# Designing a nanobody against the Pru domain of Rpn1302

An acidic strand beside an exposed hydrophobic patch sets a binder two chemical problems: covering nonpolar side chains, and compensating the nearby carboxylates and backbone groups for any water it displaces. That was the situation at this site on the Pru domain of Rpn1302, a *Schizosaccharomyces pombe* homolog of the proteasomal ubiquitin receptor ADRM1.

Target sequence: RGKYGLVSVKAGKLQRKPGTNILQADHRKGVIYMQMASDELLHFYWKERARVSREVEDDYIIFPEEAEFIKIDECTTGRVYALKFKSSSQIHFYWMQEYSDEKDKETASLINQLIADP

Starting nanobody (VHH): AVQLQASGGGFVQPGGSLRLSCAASGFTFSVYIDGWFRQAPGKEREFVSYINGEGGRTYYADSVKGRFTISRDNSKNTVYLQMNSLRAEDTATYYCAKAYYGEGSGTSRSKLYWGQGTQVTVSS

Predicted starting complex, target first:
Amino acid sequence: RGKYGLVSVKAGKLQRKPGTNILQADHRKGVIYMQMASDELLHFYWKERARVSREVEDDYIIFPEEAEFIKIDECTTGRVYALKFKSSSQIHFYWMQEYSDEKDKETASLINQLIADP
Amino acid sequence: AVQLQASGGGFVQPGGSLRLSCAASGFTFSVYIDGWFRQAPGKEREFVSYINGEGGRTYYADSVKGRFTISRDNSKNTVYLQMNSLRAEDTATYYCAKAYYGEGSGTSRSKLYWGQGTQVTVSS
């Protein structure tokens, strides 16, 4: 956990139910973190926090300004965000799991700053 | 067997121009990003430029903006880097790379492929 690189935030995943606009939570406790990896590119990772292994479940390479991390205001809980890619139809949904939402906006801003200038 | 072949490097005087090419083969996906990177001796590899799938969206590092132009010819599956007004600090090995993202349900991982480098030397 202390090795999660440039930014980390406790977050779970959501999946869009096929054929609908409904997002269904994956109830696992997870973490988003970002690093400049050994390939010298910015990586956006997700893994389950309880896993002992360092292996990540999701690993996305992000070129400068090629994605956005945006709040999904349509979700009334107010803590749903998406990683949206600009060169593809890829979109990945997350819900913030930190104890308080006080830092959610600041964390999203930092993620976007890293995407803009890794 | 995905392969990227970078070529077009050479020796040039300051103020000169070179055009690098990156020919790709073995790719079956249509959604991807092509990038150019460079590495000078004793320095970390740095980002130079990228172009997205249909060639509409380009991005340049500040150090090369206005001097370098990335483009693509999809009929040849080739990406170009036109380098004008070259300076001594542009001396480096230049690498092309291709990253792509799955379609449909998506993938959990981006895939990244690197070409062999081509040397660019700018010296009087």

Structures and binding effects alike were computed with a predictive model, not measured. Residues are numbered sequentially along each chain, without an antibody scheme.

Initially, the nanobody's CDR3 ran along the target's Asp58 to Ile61, while its framework, CDR1 and CDR2 covered the target's Leu41, Phe63 and Pro64. Each variant was made from, and compared with, the best design so far, called the parent sequence.

## 1. V31Y, Y101I and R109W

In CDR1, Val31 grazed the target's Ser88. In CDR3, Tyr101 hydrogen-bonded to the target's Ile61 backbone and lay against Phe85 and Gln90, while Arg109 formed salt bridges with the target's Glu55 and Asp59.

The variant ranked worse and was dropped. It could not be placed reliably on the target, so lost charge pairing was only one possible cause.

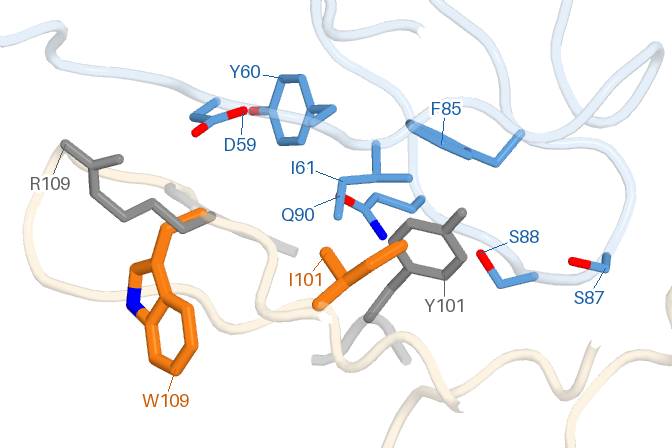
Y101I and R109W near target Asp59, Ile61 and Phe85, with old side chains gray, new ones orange and target residues blue. Throughout, dashed lines are the polar contacts of just the one model drawn; a bond that most other predictions lack is treated as absent in the text.

## 2. S108R

Ser108 in CDR3 hydrogen-bonded to the target's Asp58 and paired backbones with Asp59.

Predicted affinity was higher, and S108R entered the parent sequence. Arginine kept the backbone pairing and formed a salt bridge with Asp58, which apparently outweighed its proximity to the target's positively charged Lys13.

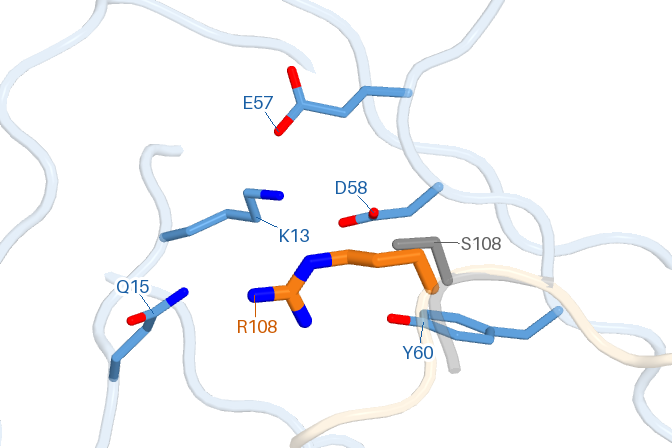
S108R beside target Lys13, Asp58 and Tyr60.

## 3. Y50F and T107N

Tyr50 in CDR2 rested on the target's Phe63, Pro64 and Glu66 and hydrogen-bonded to the Pro64 backbone. The backbone of CDR3's Thr107 bonded to target Tyr60.

This pair ranked worse and was discarded. Phe50, lacking the hydroxyl, lost its hold on Pro64, and Asn107 only brushed the target's Glu57 and Asp58. Either lost hydrogen bond could have contributed.

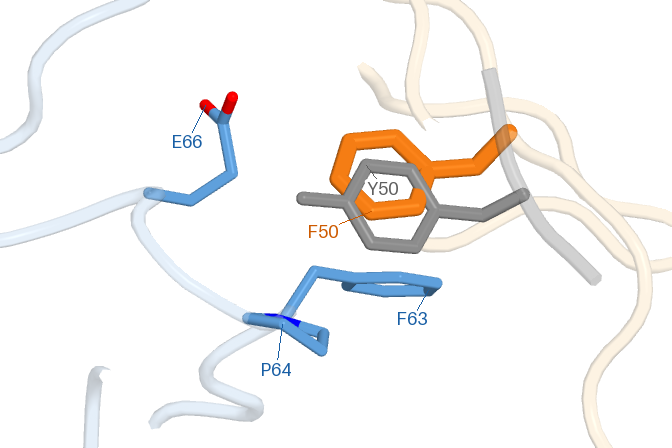
Y50F against target Phe63, Pro64 and Glu66.

## 4. I33T, Y101G and S105M

Ile33 in CDR1 touched the target's Phe63 and Glu66. In CDR3, Tyr101 engaged the target's Ile61, Phe85 and Gln90, while Ser105 had no consistent partner.

The parent sequence stayed, as predicted affinity was lower. Thr33 added a hydrogen bond to Glu66 and Met105 remained unengaged, but Gly101 kept only its backbone bond to Gln90. Removing the ring plausibly cost packing and loosened the loop, though that substitution was not isolated.

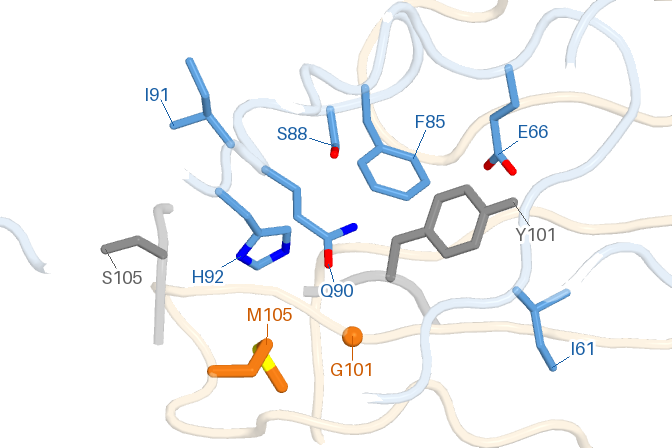
Y101G and S105M with target Ile61, Phe85 and Gln90.

## 5. N52Y, R109Y and S110T

Asn52 in CDR2 skimmed the target's Glu66 and Ser87. In CDR3, Arg109 now contacted target Val56, while Ser110 bonded to the target's Asp59 and Ile61 backbones and nestled against Tyr60 and Ile61.

The variant ranked better, and all three substitutions were carried forward. Tyr52 lay against the target's Lys86 and Ser87, Tyr109 made only glancing contact, and Thr110 preserved serine's interactions. The binder's Arg108 also gained backbone pairing with target Glu57. Threonine's preference for extended conformations may have helped, as may the added CDR2 packing.

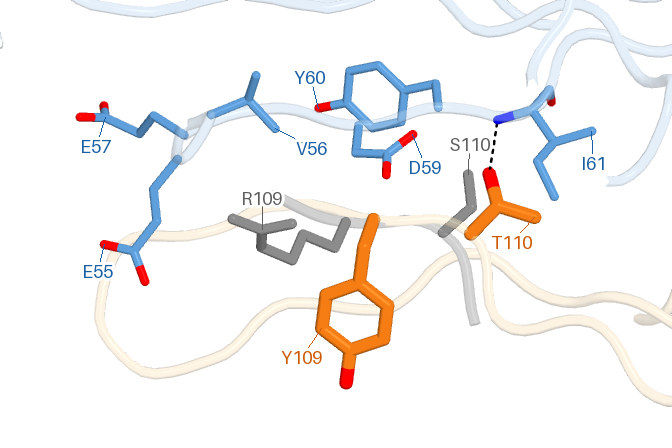
S110T and R109Y along target Val56, Asp59, Tyr60 and Ile61.

## 6. A99V and T107Y

In CDR3, Ala99 scarcely reached target Phe63, and Thr107 leaned on target Glu57.

Together the substitutions gave lower predicted affinity, and neither was kept. Val99 met Phe63, and Tyr107 hydrogen-bonded to the target's Arg51 while covering Val56 and Glu57. However, the binder's Phe47 and Tyr59 lost contact with the target's Pro64 and Glu65, respectively. The extra bulk may have disturbed the fit over that loop.

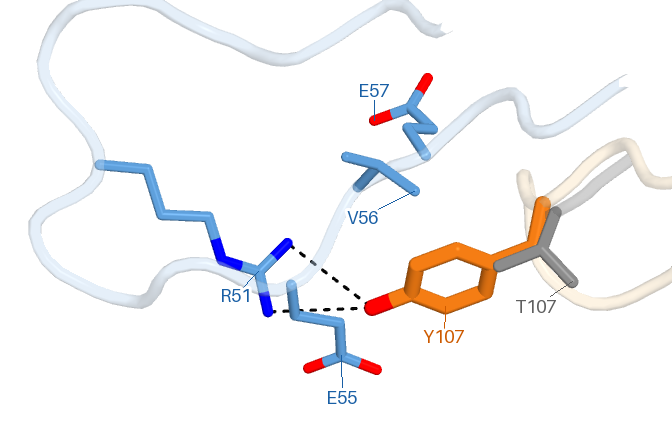
T107Y among target Arg51, Val56 and Glu57.

## 7. Y101L

The binder's Tyr101 now sat against the target's Tyr60 and Gln90.

Leucine ranked worse, so tyrosine stayed. It touched the same partners, but the binder's Phe47 and Tyr50 lost interactions with target Pro64, and its Arg45 lost a bond to target Glu40. The aromatic side chain seemed to help seat the wider interface.

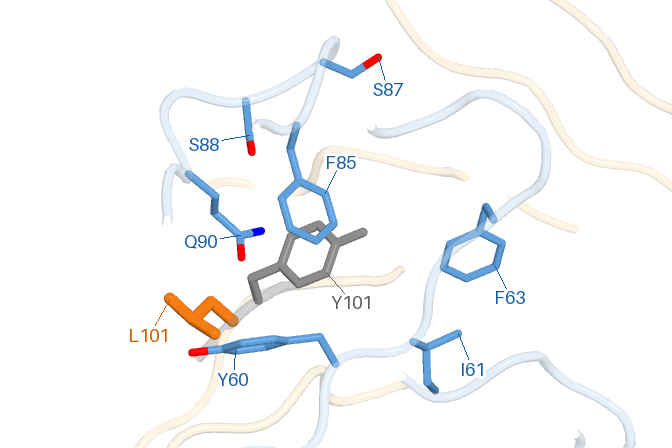
Y101L near target Tyr60, Phe85 and Gln90.

## 8. G55D and T107Y

Gly55 in CDR2 had no lasting contact, and the binder's Thr107 still rested on target Glu57.

This combination ranked better and became the parent sequence. Asp55 just reached target Ser87, while Tyr107 spanned the target's Glu55 and Glu57 and hydrogen-bonded to Glu55. Since T107Y also appeared in variant 6, its companion mattered: A99V may have been harmful, G55D helpful, or both.

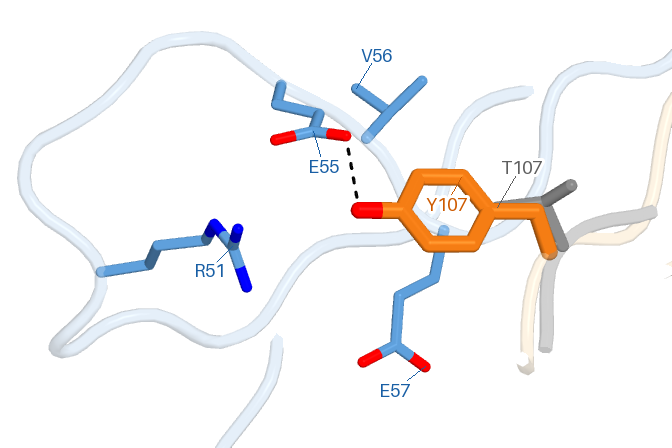
T107Y beside target Glu55 and Glu57.

## 9. Y107T, R108S and T110S

These substitutions restored starting residues in CDR3. Tyr107 had contacted the target's Glu55 and Glu57, and Arg108 and Thr110 had held the target strand from Glu57 to Ile61.

Predicted affinity was far lower, and the variant was rejected. The nanobody shifted, with Thr107 making only faint contact and Ser108 losing both the salt bridge and the backbone pairing. Ser110 retained threonine's contacts, which suggested that the damage came mainly from positions 107 and 108.

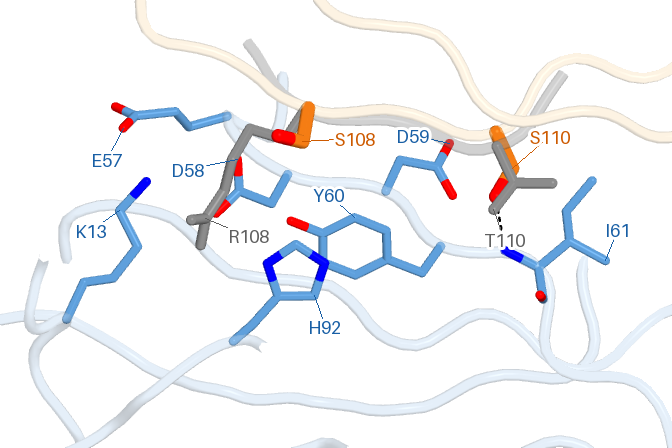
R108S and T110S along target Glu57 to Ile61.

## 10. T110L

The binder's Thr110 was tucked against the target's Tyr60 and Ile61, hydrogen-bonding to the Asp59 and Ile61 backbones.

The variant ranked far worse and was set aside. No dependable binding arrangement emerged. Leucine has no hydroxyl and was probably too large where the two backbones approached so closely.

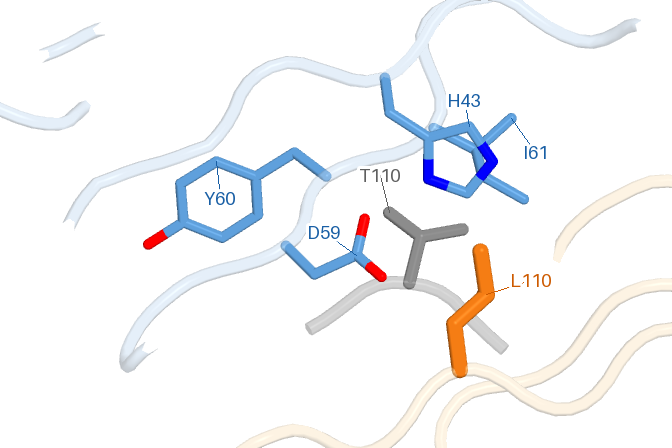
T110L near target His43, Asp59, Tyr60 and Ile61.

## 11. Y32L

Tyr32 in CDR1 hydrogen-bonded to the target's Ile61 backbone and touched Phe63.

With leucine, predicted affinity was lower, so the parent sequence stood. Leu32 merely skirted the target's Glu66, Ser88 and Gln90. It likely lacked the reach and the polar tip to replace tyrosine.

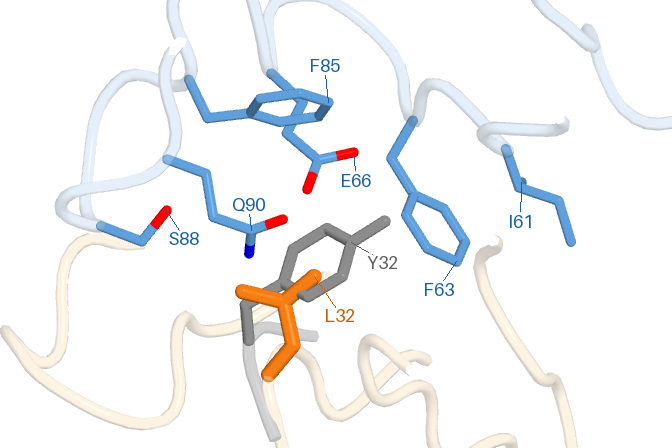
Y32L with target Ile61, Phe63, Glu66 and Ser88.

## 12. T110I

This substitution exchanged the hydroxyl of the binder's Thr110, which lay against the target's Asp59 to Ile61, for an ethyl group.

Isoleucine ranked far worse and was not retained. Again the complex could not be modelled with confidence. Because isoleucine shares threonine's beta branching, small size, the hydroxyl or both appeared to be the real requirement.

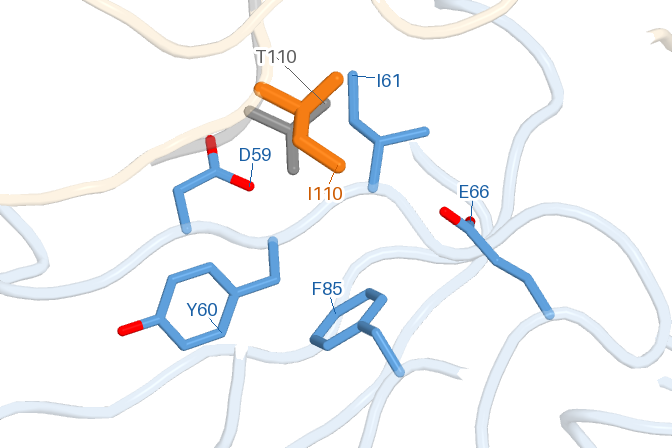
T110I beside target Asp59, Tyr60 and Ile61.

## 13. Y50M

In this parent sequence, the binder's Tyr50 covered the target's Phe63 and Pro64.

The ranking was essentially unchanged, and tyrosine was kept. Met50 touched only Phe63, but new contacts elsewhere, including a salt bridge from binder Arg45 to target Glu40, may have compensated.

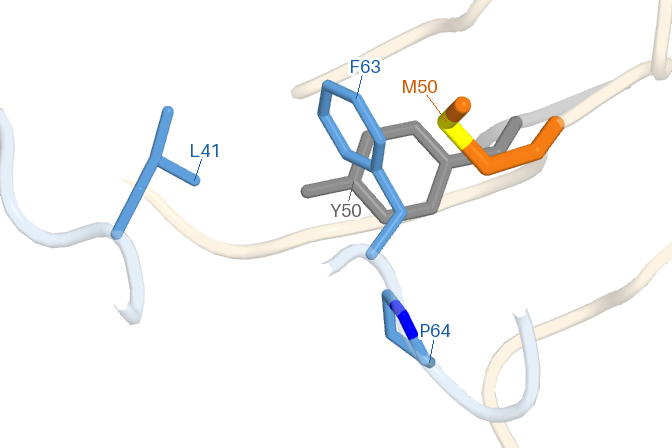
Y50M by target Leu41, Phe63 and Pro64.

## 14. Y52I and Y107R

The binder's Tyr52 now contacted the target's Phe63 and Glu66 and bonded to the Pro64 backbone. Its Tyr107 lay across the target's Glu55 and Glu57.

Predicted affinity was higher, and both substitutions joined the parent sequence. Ile52 settled on target Ser87, as did the binder's Tyr32 and Ile33, while Arg107 rested on Glu57 without a salt bridge. The contacts did not clearly explain the gain, though general attraction to the acidic surface was plausible.

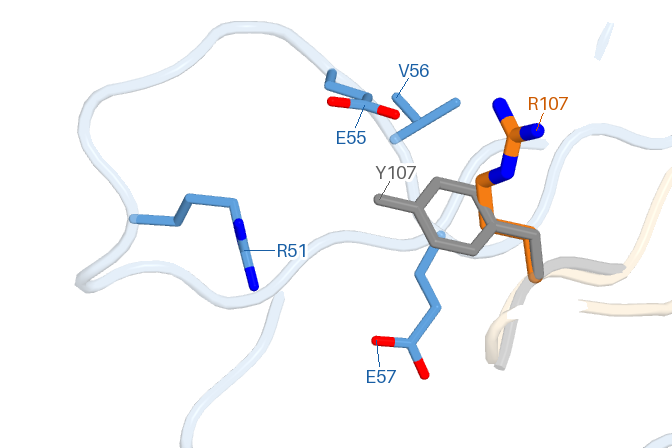
Y107R near target Arg51, Glu55 and Glu57.

## 15. I33T, R57D and R107K

The binder's Ile33 touched the target's Phe63, Glu66 and Ser87. Arg57 in CDR2 bonded to the target's Lys86 backbone, and Arg107 in CDR3 met target Glu57.

The variant ranked worse and was not adopted. Lys107 gained a salt bridge with target Glu55, but Thr33 kept only Phe63 and Asp57 disengaged. Repulsion of Asp57 by the target's Glu65 and Glu66 was one possible cause, and reduced packing at position 33 another.

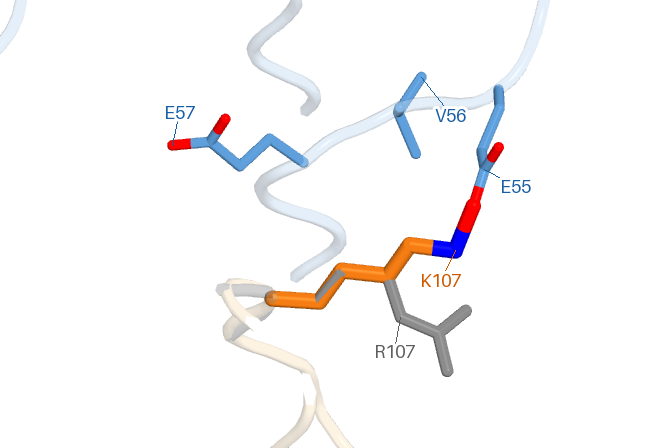
R107K alongside target Glu55, Val56 and Glu57.

## The final design and what the target favored

Variant 14 was the best overall and ranked far better than the start. It carried N52I, G55D, T107R, S108R, R109Y and S110T.

Final sequence: AVQLQASGGGFVQPGGSLRLSCAASGFTFSVYIDGWFRQAPGKEREFVSYIIGEDGRTYYADSVKGRFTISRDNSKNTVYLQMNSLRAEDTATYYCAKAYYGEGSGRRYTKLYWGQGTQVTVSS

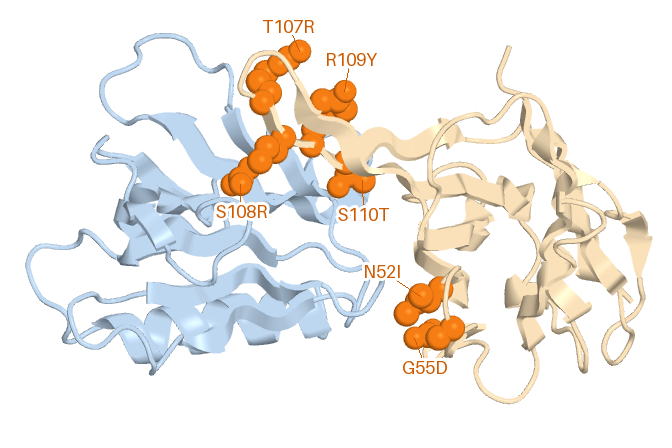
The final complex, with the target pale blue, the binder pale orange and side chains that differ from the start as orange spheres.

The predictions favored a CDR3 that paired backbones with the target's acidic strand. Binder position 108 suited arginine, opposite target Asp58, and this was the only gain traced to a single substitution. Position 110 called for a small hydroxyl residue, threonine or serine. Position 107 accommodated tyrosine or arginine near the target's glutamates, though neither was tested alone.

Around the target's Phe63 and Pro64, the modelled interface rested on the binder's hydrophobic Ile33, Phe37, Phe47 and Tyr50, with methionine tolerated at 50. Tyrosine was preferred over leucine at binder positions 32 and 101.

The predictions argued tentatively against valine at binder position 99, threonine at 33 and aspartate at 57, all tested only in combinations. They argued most strongly against reverting 107, 108 and 110 together, and against a larger, purely hydrophobic side chain at 110.